Mutating a minibinder against a Colossusvirus aminoacyl-tRNA hydrolase

The starting design is a helical minibinder of 76 residues that lays its first two helices against the aminoacyl-tRNA hydrolase of Colossusvirus. Every structure and every effect on binding described here is a computed estimate, presumably reasonable but never measured.

Target sequence: MTPIPTDLTCFQLVRIDLASLNPGKGMAQTNHVGSKLVYDSRKWDPMQTAWVEMWLEEADGFGTVFTYGATLEQMRAAVMLGKAVGTPAAIINDPTYPLRDGATLHSLSLETAAYVFGSRAVIMPLMKLLGLEWHP

Starting design: DYDDEYGRRLVDFLKILYDYQKKYGKDSKEFAERVLEAAEDIFEVYKEELDLSPEYLAEAERELRKMRRFIRRRFR

Computed backbone of the complex, before any changes:
Amino acid sequence: MTPIPTDLTCFQLVRIDLASLNPGKGMAQTNHVGSKLVYDSRKWDPMQTAWVEMWLEEADGFGTVFTYGATLEQMRAAVMLGKAVGTPAAIINDPTYPLRDGATLHSLSLETAAYVFGSRAVIMPLMKLLGLEWHP
Amino acid sequence: DYDDEYGRRLVDFLKILYDYQKKYGKDSKEFAERVLEAAEDIFEVYKEELDLSPEYLAEAERELRKMRRFIRRRFR
């Protein structure tokens, strides 16, 4: 009765339109996505929480991840549409994103990444609609 | 009753996609077609994986017809 997807995937979106983006910041943001997904899943209804448990068992602690570079507008649209179709989705807000302004290092709160988690068959059409390209 | 909830969710999602198509696809036939393609793909997934009532199937098909009509009317 309850549909259980066999193709559970974390679609993680990372900003490509941030000033001062570099590989270290990008990797930190993807780490935040994984942590946030697992943390958020504890708040979901039991069926979707079970999806994350199944996903984590795929490789003894993590599951399949597809990474997309996205603008802020694409990222927000992906999360909105993912939520609308009923897949778990969220924007990750980094409260301490580092920025350099000359000799001064600042930190500020930015929407830096997102996830849309669920069936690949359901979410891939949304990624294609938004013109997002998968970066394997 | 998950089938009824998912049927309602599918229909509501297709209505959201139709609004999205109208708002962002009015000046791009390509984009309007991509929205319709996504709607058709997701509908097929739901049809294959759930026992949707004939009522929900009919409602979903109605939303898809609206999306096809939008493209025809806007982009002759």

Along binder helix 1, R9, F13, I16 and Y20 cover a target stretch running from the helical M80, A84 and V85 to the loop residue G86. From binder helix 2, F31, R34, V35, A38, D41, I42 and V45 meet a largely nonpolar helical surface made of target A121, P125, L126 and L129. Binder R34 and Y46 form hydrogen bonds to the target backbone, and binder E37 makes a salt bridge with target K128. Binder Y2, Y6 and L50 extend the interface to target T2, P3 and M47. Each mutant is built on and compared with the reference, the best design so far, and all mutations are in the binder.

The first mutant changes F to M at position 13, in helix 1, where the ring rests on target A84, V85 and L126. Versus the reference, it is predicted to bind far worse. It has no reliable placement on the target, so its contacts cannot be read. Methionine is also hydrophobic, which suggests that the site depends on the shape and rigidity of the phenyl ring. The reference is unchanged.

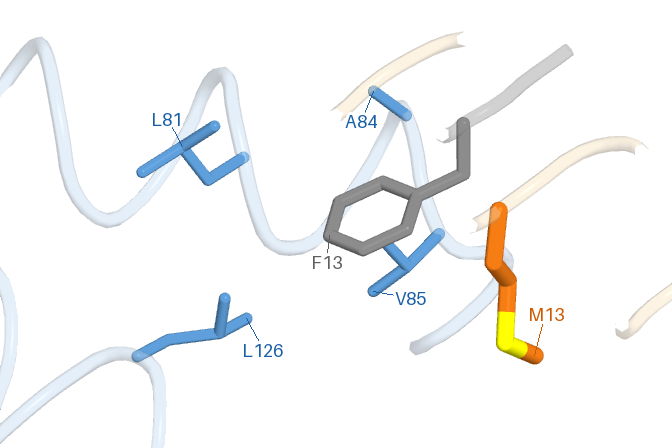
F to M at position 13, with the old side chain gray, the new one orange, and target L81, A84, V85 and L126 blue. Here and below, any dashes link polar atoms that lie close in one sampled model; some don't hold up in repeat predictions, and the text doesn't count them.

F to V at position 13 replaces the same ring, which spans target A84, V85 and L126, with a short branched side chain. Of the two designs, the better predicted binder is the reference, by a wide margin. Valine still meets A84 and V85 but falls short of L126, and it probably leaves empty much of the space the ring fills. Binder F13 stays.

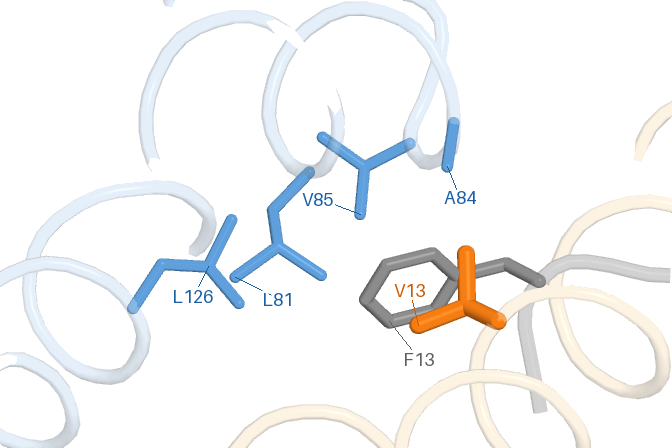
F to V at position 13, beside target L81, A84, V85 and L126.

The next mutant combines Y to F at position 2, D to S at position 41 and I to Q at position 42. Binder Y2 touches target T2 and M47, while in helix 2 D41 meets target P125 and I42 meets P125 and L126. With these mutations, the modelled complex seems much more loosely bound, and they are dropped. No dependable arrangement emerges. A polar glutamine facing proline and leucine is a plausible cause, though the three effects cannot be separated.

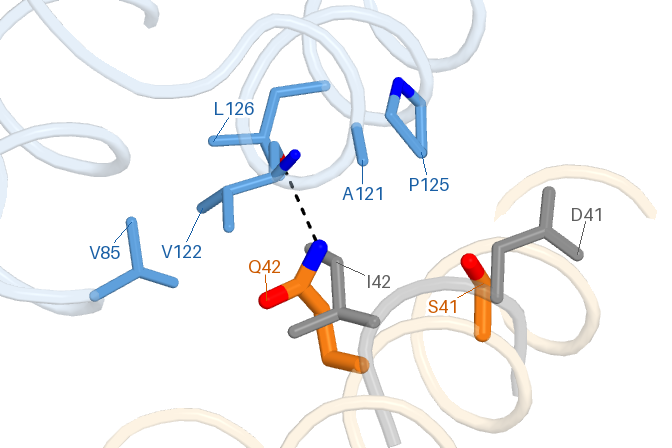
I to Q at position 42 and D to S at position 41, with target V85, A121, V122, P125 and L126.

R to N at position 34 alters a helix 2 residue that both lies against target L129 and hydrogen bonds to its backbone. As I read the prediction, this is a loss for binding, and the arginine stays. Asparagine only grazes L129, and the hydrogen bond is gone. Arginine's length probably lets its carbon chain cover the leucine while its tip reaches the backbone.

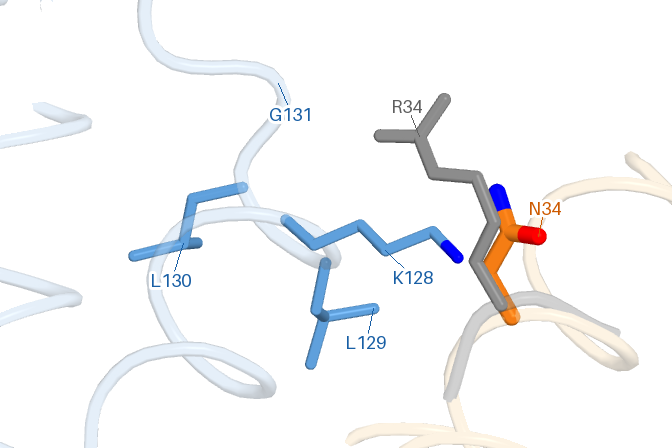
R to N at position 34, near target K128, L129, L130 and G131.

Three mutations now come together: I to T at position 16, Y to V at position 46 and L to M at position 50. Binder I16 sits on target A84, Y46 hydrogen bonds to the backbone of target V85, and the loop residue L50 touches target P3. If these changes are made, the binder is expected to bind far worse, so none is kept. Its position on the target becomes uncertain. Shrinking a side chain on each contacting helix may remove too much nonpolar surface, but no single mutation can be blamed.

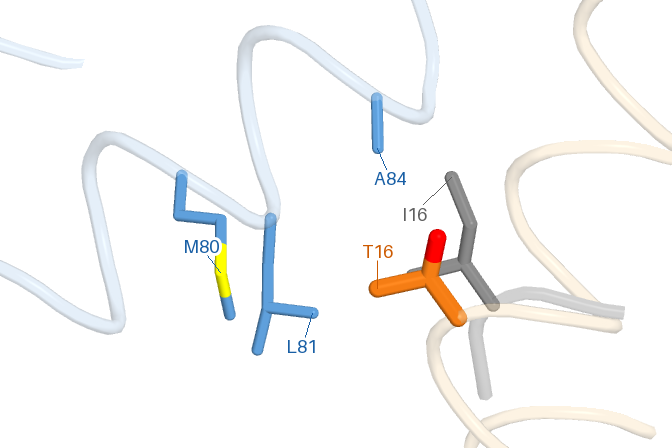
I to T at position 16, with target M80, L81 and A84.

D to V at position 3 removes a negative charge near the start of helix 1, at a site with no lasting target contact. Set against the target, this mutant shows essentially no change in predicted affinity, and the reference stands. Valine finds no steady partner either, which is probably why the swap matters so little.

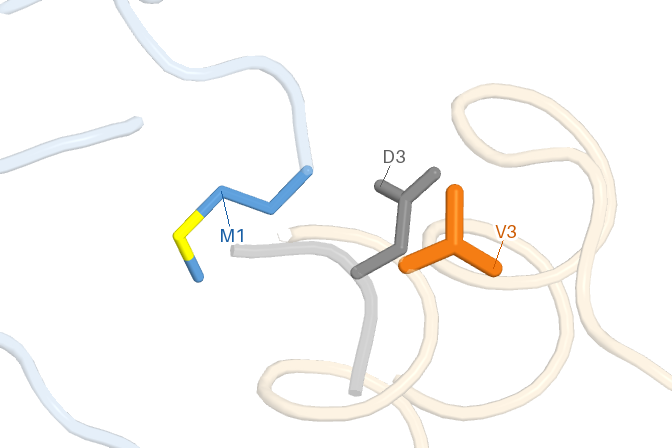
D to V at position 3, with target M1.

Another mutant carries L to M at position 10, V to I at position 35 and Y to F at position 56, one in each of helices 1, 2 and 3. Of the old residues, only V35 touches the target, at L129. Versus the reference, the mutant is predicted to bind far worse and is set aside. Isoleucine still meets L129 and the other two remain off the interface, so the contacts do not explain the result. Disturbed packing within the binder is one possibility.

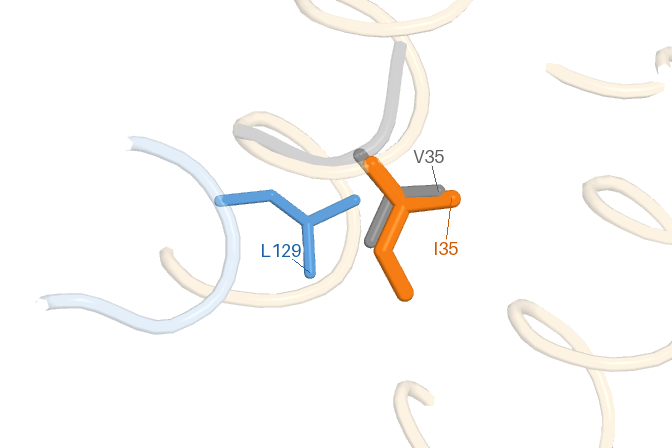
V to I at position 35, beside target L129.

I to M at position 42 changes only the helix 2 residue that nestles against target P125 and L126. Between this mutant and the reference, the prediction strongly prefers the reference. The mutant settles into no trustworthy binding position. Since methionine keeps the nonpolar character and roughly the size, the site probably needs isoleucine's particular branched shape.

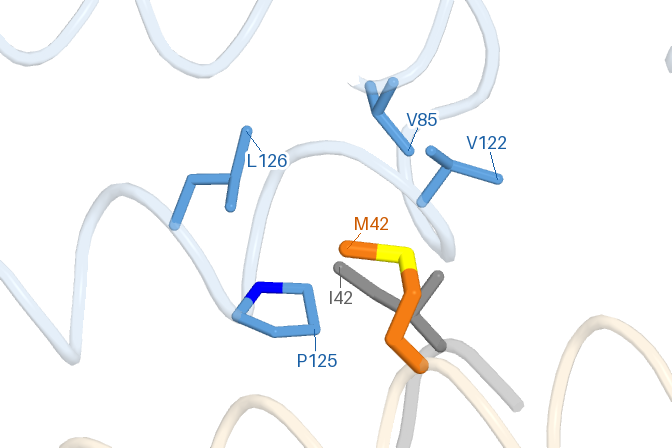
I to M at position 42, with target V85, V122, P125 and L126.

R to Q at position 9 puts a shorter, neutral side chain in helix 1, where arginine lies across target V85 and G86. With this mutation, the modelled complex seems more tightly bound, and the mutant becomes the reference. Glutamine keeps V85 but gives up G86, and binder F13 loses touch with target L126, so the contacts offer no clear reason. Perhaps a neutral amide is easier than a charge to hold against this uncharged patch, where it is partly shielded from water.

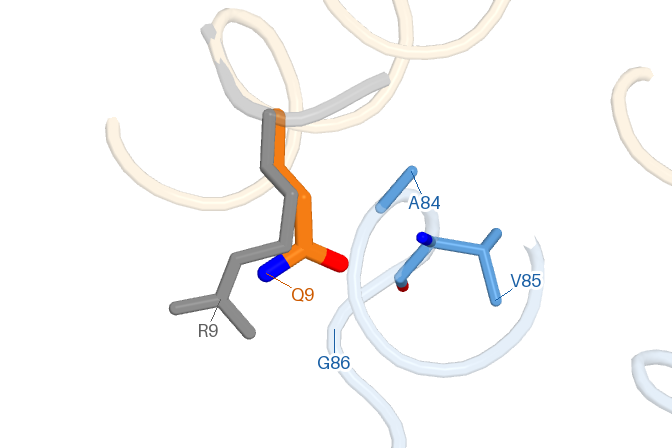
R to Q at position 9, near target A84, V85 and G86.

With binder Q9 carried forward, F to L at position 31 replaces a helix 2 ring that leans on target L129. To my eye, the prediction makes this a non-event for binding, and the phenylalanine is retained. Leucine only brushes L129. That contact may be dispensable because binder R34, V35 and A38 also surround the same target residue.

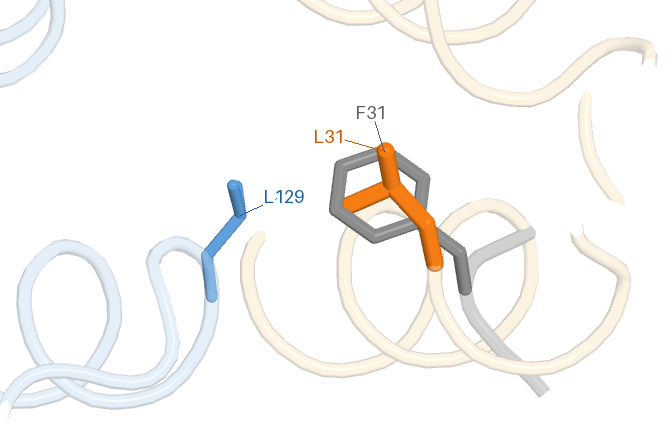
F to L at position 31, beside target L129.

The following mutant joins F to W at position 13, F to H at position 31 and E to F at position 37. In the reference, F13 touches target A84 and V85, F31 touches target L129, and E37 no longer holds a steady contact. If all three are made, predicted binding is far worse, and the reference remains. The complex cannot be modelled with confidence. Tryptophan may be too large for a site that also rejects methionine and valine, although either accompanying mutation could contribute.

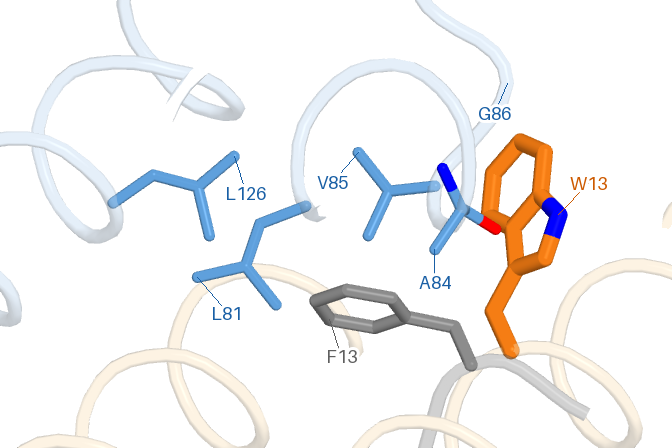
F to W at position 13, with target L81, A84, V85, G86 and L126.

Next come I to V at position 16, D to E at position 41 and Y to F at position 46. The old residues respectively touch target A84, touch target P125 and hydrogen bond to the backbone of target V85. Assessed against the target, this mutant shows a gain in predicted affinity and becomes the reference. Binder V16 and E41 keep their predecessors' partners, F46 trades the hydrogen bond for nonpolar contact with V85, and F13 regains target L126. The hydrophobic surfaces may now fit more closely, but the credit belongs to the set.

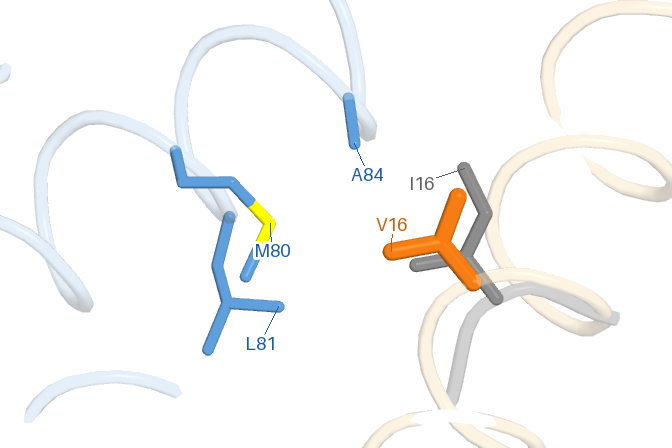
I to V at position 16, with target M80, L81 and A84.

On that background, a mutant makes Y to E at position 20, F to Y at position 46 and E to D at position 49. Binder Y20 rests on target A77 and M80, F46 on target V85, and E49 on target I4. Versus the reference, computed binding is far worse, and the set is discarded. Binder E20 scarcely reaches M80, Y46 skims target P3 and V85, D49 has no stable partner, and Q9 loses V85. Adding polar groups at two nonpolar contacts probably loosens the fit, though their shares are unknown.

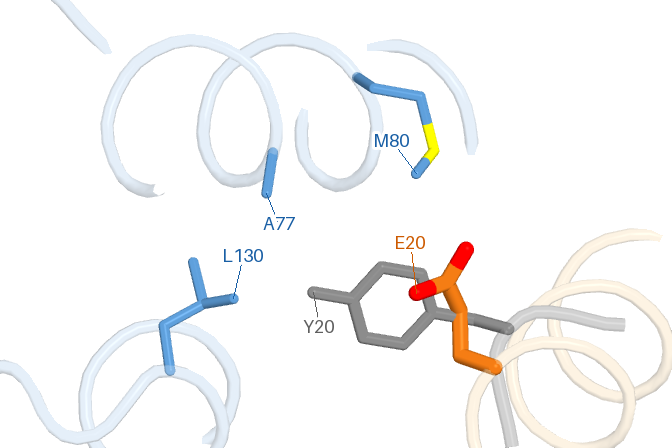
Y to E at position 20, with target A77, M80 and L130.

Y to F at position 20 removes just the hydroxyl from the helix 1 ring that lies on target A77 and M80. Of mutant and reference, neither is the better predicted binder, so the tyrosine stays. Phenylalanine keeps both contacts and adds target L81 and L129. The ring seems to do the useful work here, and touching more residues need not mean stronger predicted binding.

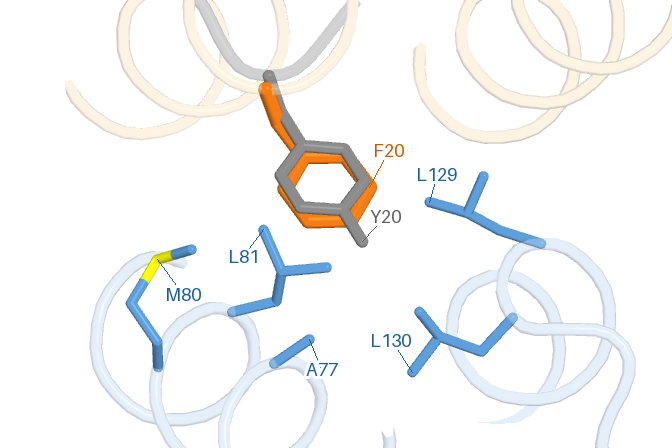
Y to F at position 20, among target A77, M80, L81, L129 and L130.

E to I at position 49 places a hydrophobic residue at the end of helix 2, where glutamate touches target I4. With this mutation, the modelled complex seems about as tightly bound, and the reference is kept. Isoleucine makes only glancing contact with target T2, which binder L50 now meets as well. The loop at the target's N terminus may simply exchange one modest contact for another.

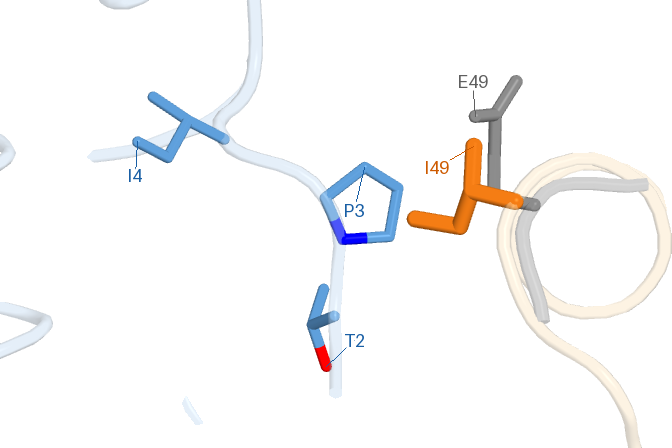
E to I at position 49, near target T2, P3 and I4.

L to I at position 10 moves the branch point of a helix 1 side chain that has no persistent contact with the target. I read the prediction as neutral for binding, and the leucine stays. Isoleucine also remains off the interface, and presumably serves about as well within the binder.

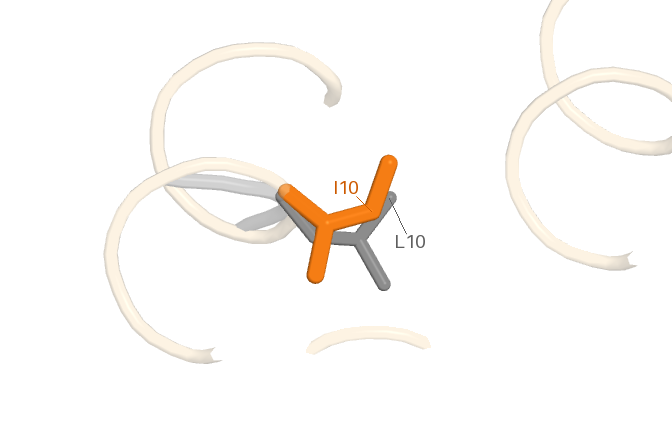
L to I at position 10, with no target residue near enough to draw.

Y to F at position 20 and E to I at position 49 now appear together with L to Y at position 50. In the reference, Y20 meets target A77 and M80, E49 meets target I4, and L50 meets target P3. If these are made, the binder is expected to bind about equally well, so they are not adopted. Binder F20 adds target L81, I49 lightly touches P3, and Y50 has no regular partner. Contacts with the target's N-terminal loop from these positions appear expendable, although small gains and losses could be cancelling.

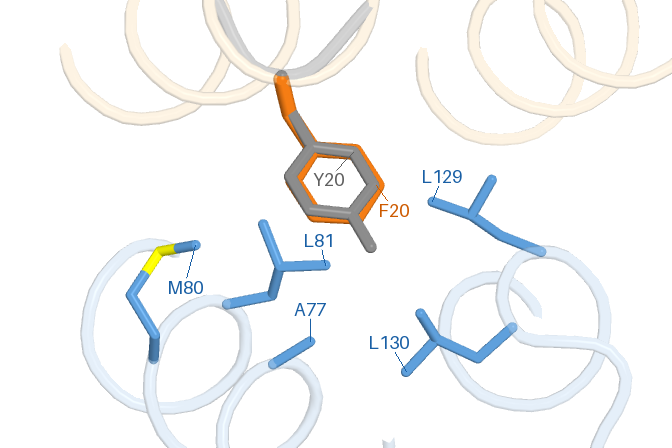
Y to F at position 20 in the combined mutant, with target A77, M80, L81, L129 and L130.

D to R at position 3 reverses the charge of a helix 1 residue with no steady hold on the target. Evaluated in the complex, this mutant gives about the same predicted affinity and is not carried forward. Arginine makes no lasting contact, though binder Y2 picks up target M1. With acidic, nonpolar and basic residues faring alike, this position probably contributes little.

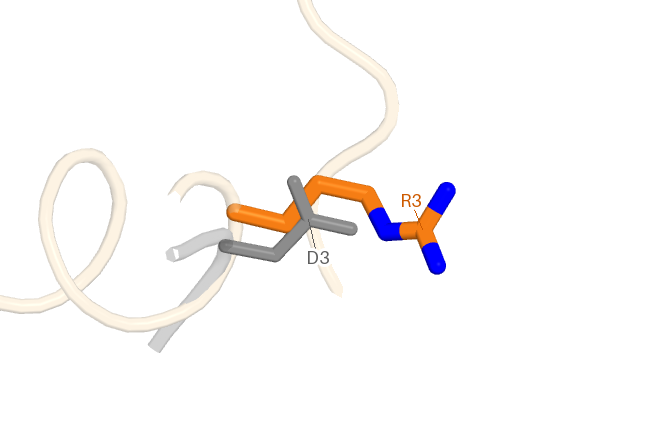
D to R at position 3, with no target residue close enough to show.

A further mutant combines R to I at position 34, I to L at position 42 and L to I at position 50. Binder R34 lies on target L129 and bonds to its backbone, I42 touches target P125 and L126, and L50 touches target P3. Versus the reference, it is predicted to bind far worse and is rejected. No credible docking arrangement is found. Isoleucine cannot supply arginine's side-chain hydrogen bond, and leucine branches differently at position 42. Both ideas fit the earlier single mutants, but neither is isolated here.

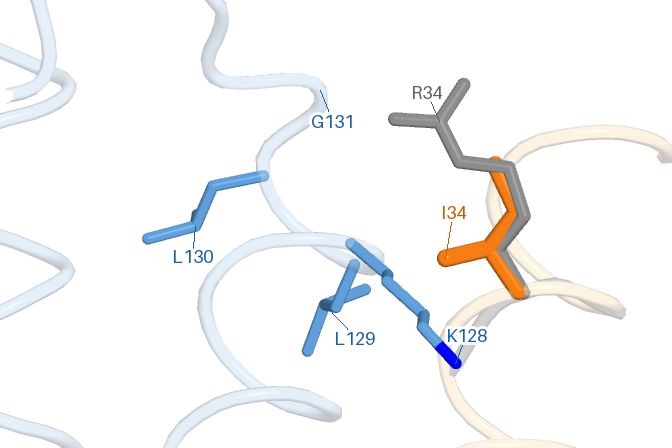
R to I at position 34, overlaid on the reference's pose, with target K128, L129, L130 and G131.

The best design overall is predicted to bind better than the start, and its interface is modelled with confidence. It carries R to Q at position 9, I to V at position 16, D to E at position 41 and Y to F at position 46.

Final design: DYDDEYGRQLVDFLKVLYDYQKKYGKDSKEFAERVLEAAEEIFEVFKEELDLSPEYLAEAERELRKMRRFIRRRFR

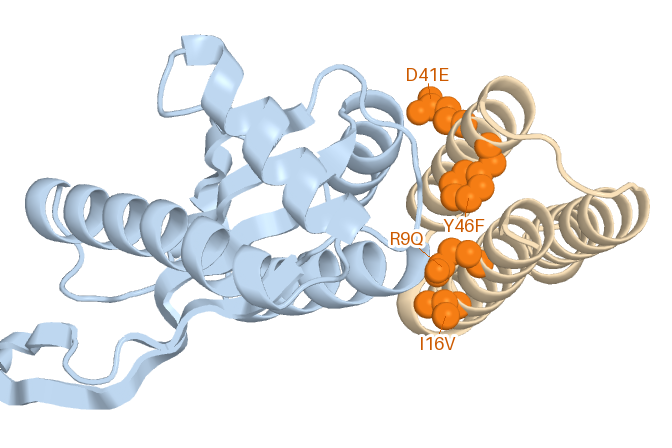
The whole final complex, with the target pale blue, the binder pale orange and the side chains that differ from the start as orange spheres.

For this target, the predictions favor a closely fitted, mostly nonpolar face spread over two helices. On binder helix 1, they favor phenylalanine at position 13 against target A84, V85 and L126, and an aromatic ring, Y or F, at position 20 against target A77 and M80. At position 9 they prefer glutamine to arginine, and in the final model it touches target V85 and hydrogen bonds to the backbone of target A84.

On binder helix 2, they favor isoleucine at position 42 against target P125 and L126, and the long arginine at position 34 to reach the backbone of target L129. Binder V16, E41 and F46 are favored as a group, facing target A84, P125 and V85 respectively. Binder positions 3, 10, 31 and 49 tolerate the single mutations tried but gain nothing from them. The predictions argue against reshaping binder F13 or I42, even with another hydrophobic residue, and against shortening R34. Less certainly, since the evidence comes from combined mutations, they also argue against adding polar or charged groups where the binder meets the target's nonpolar patches.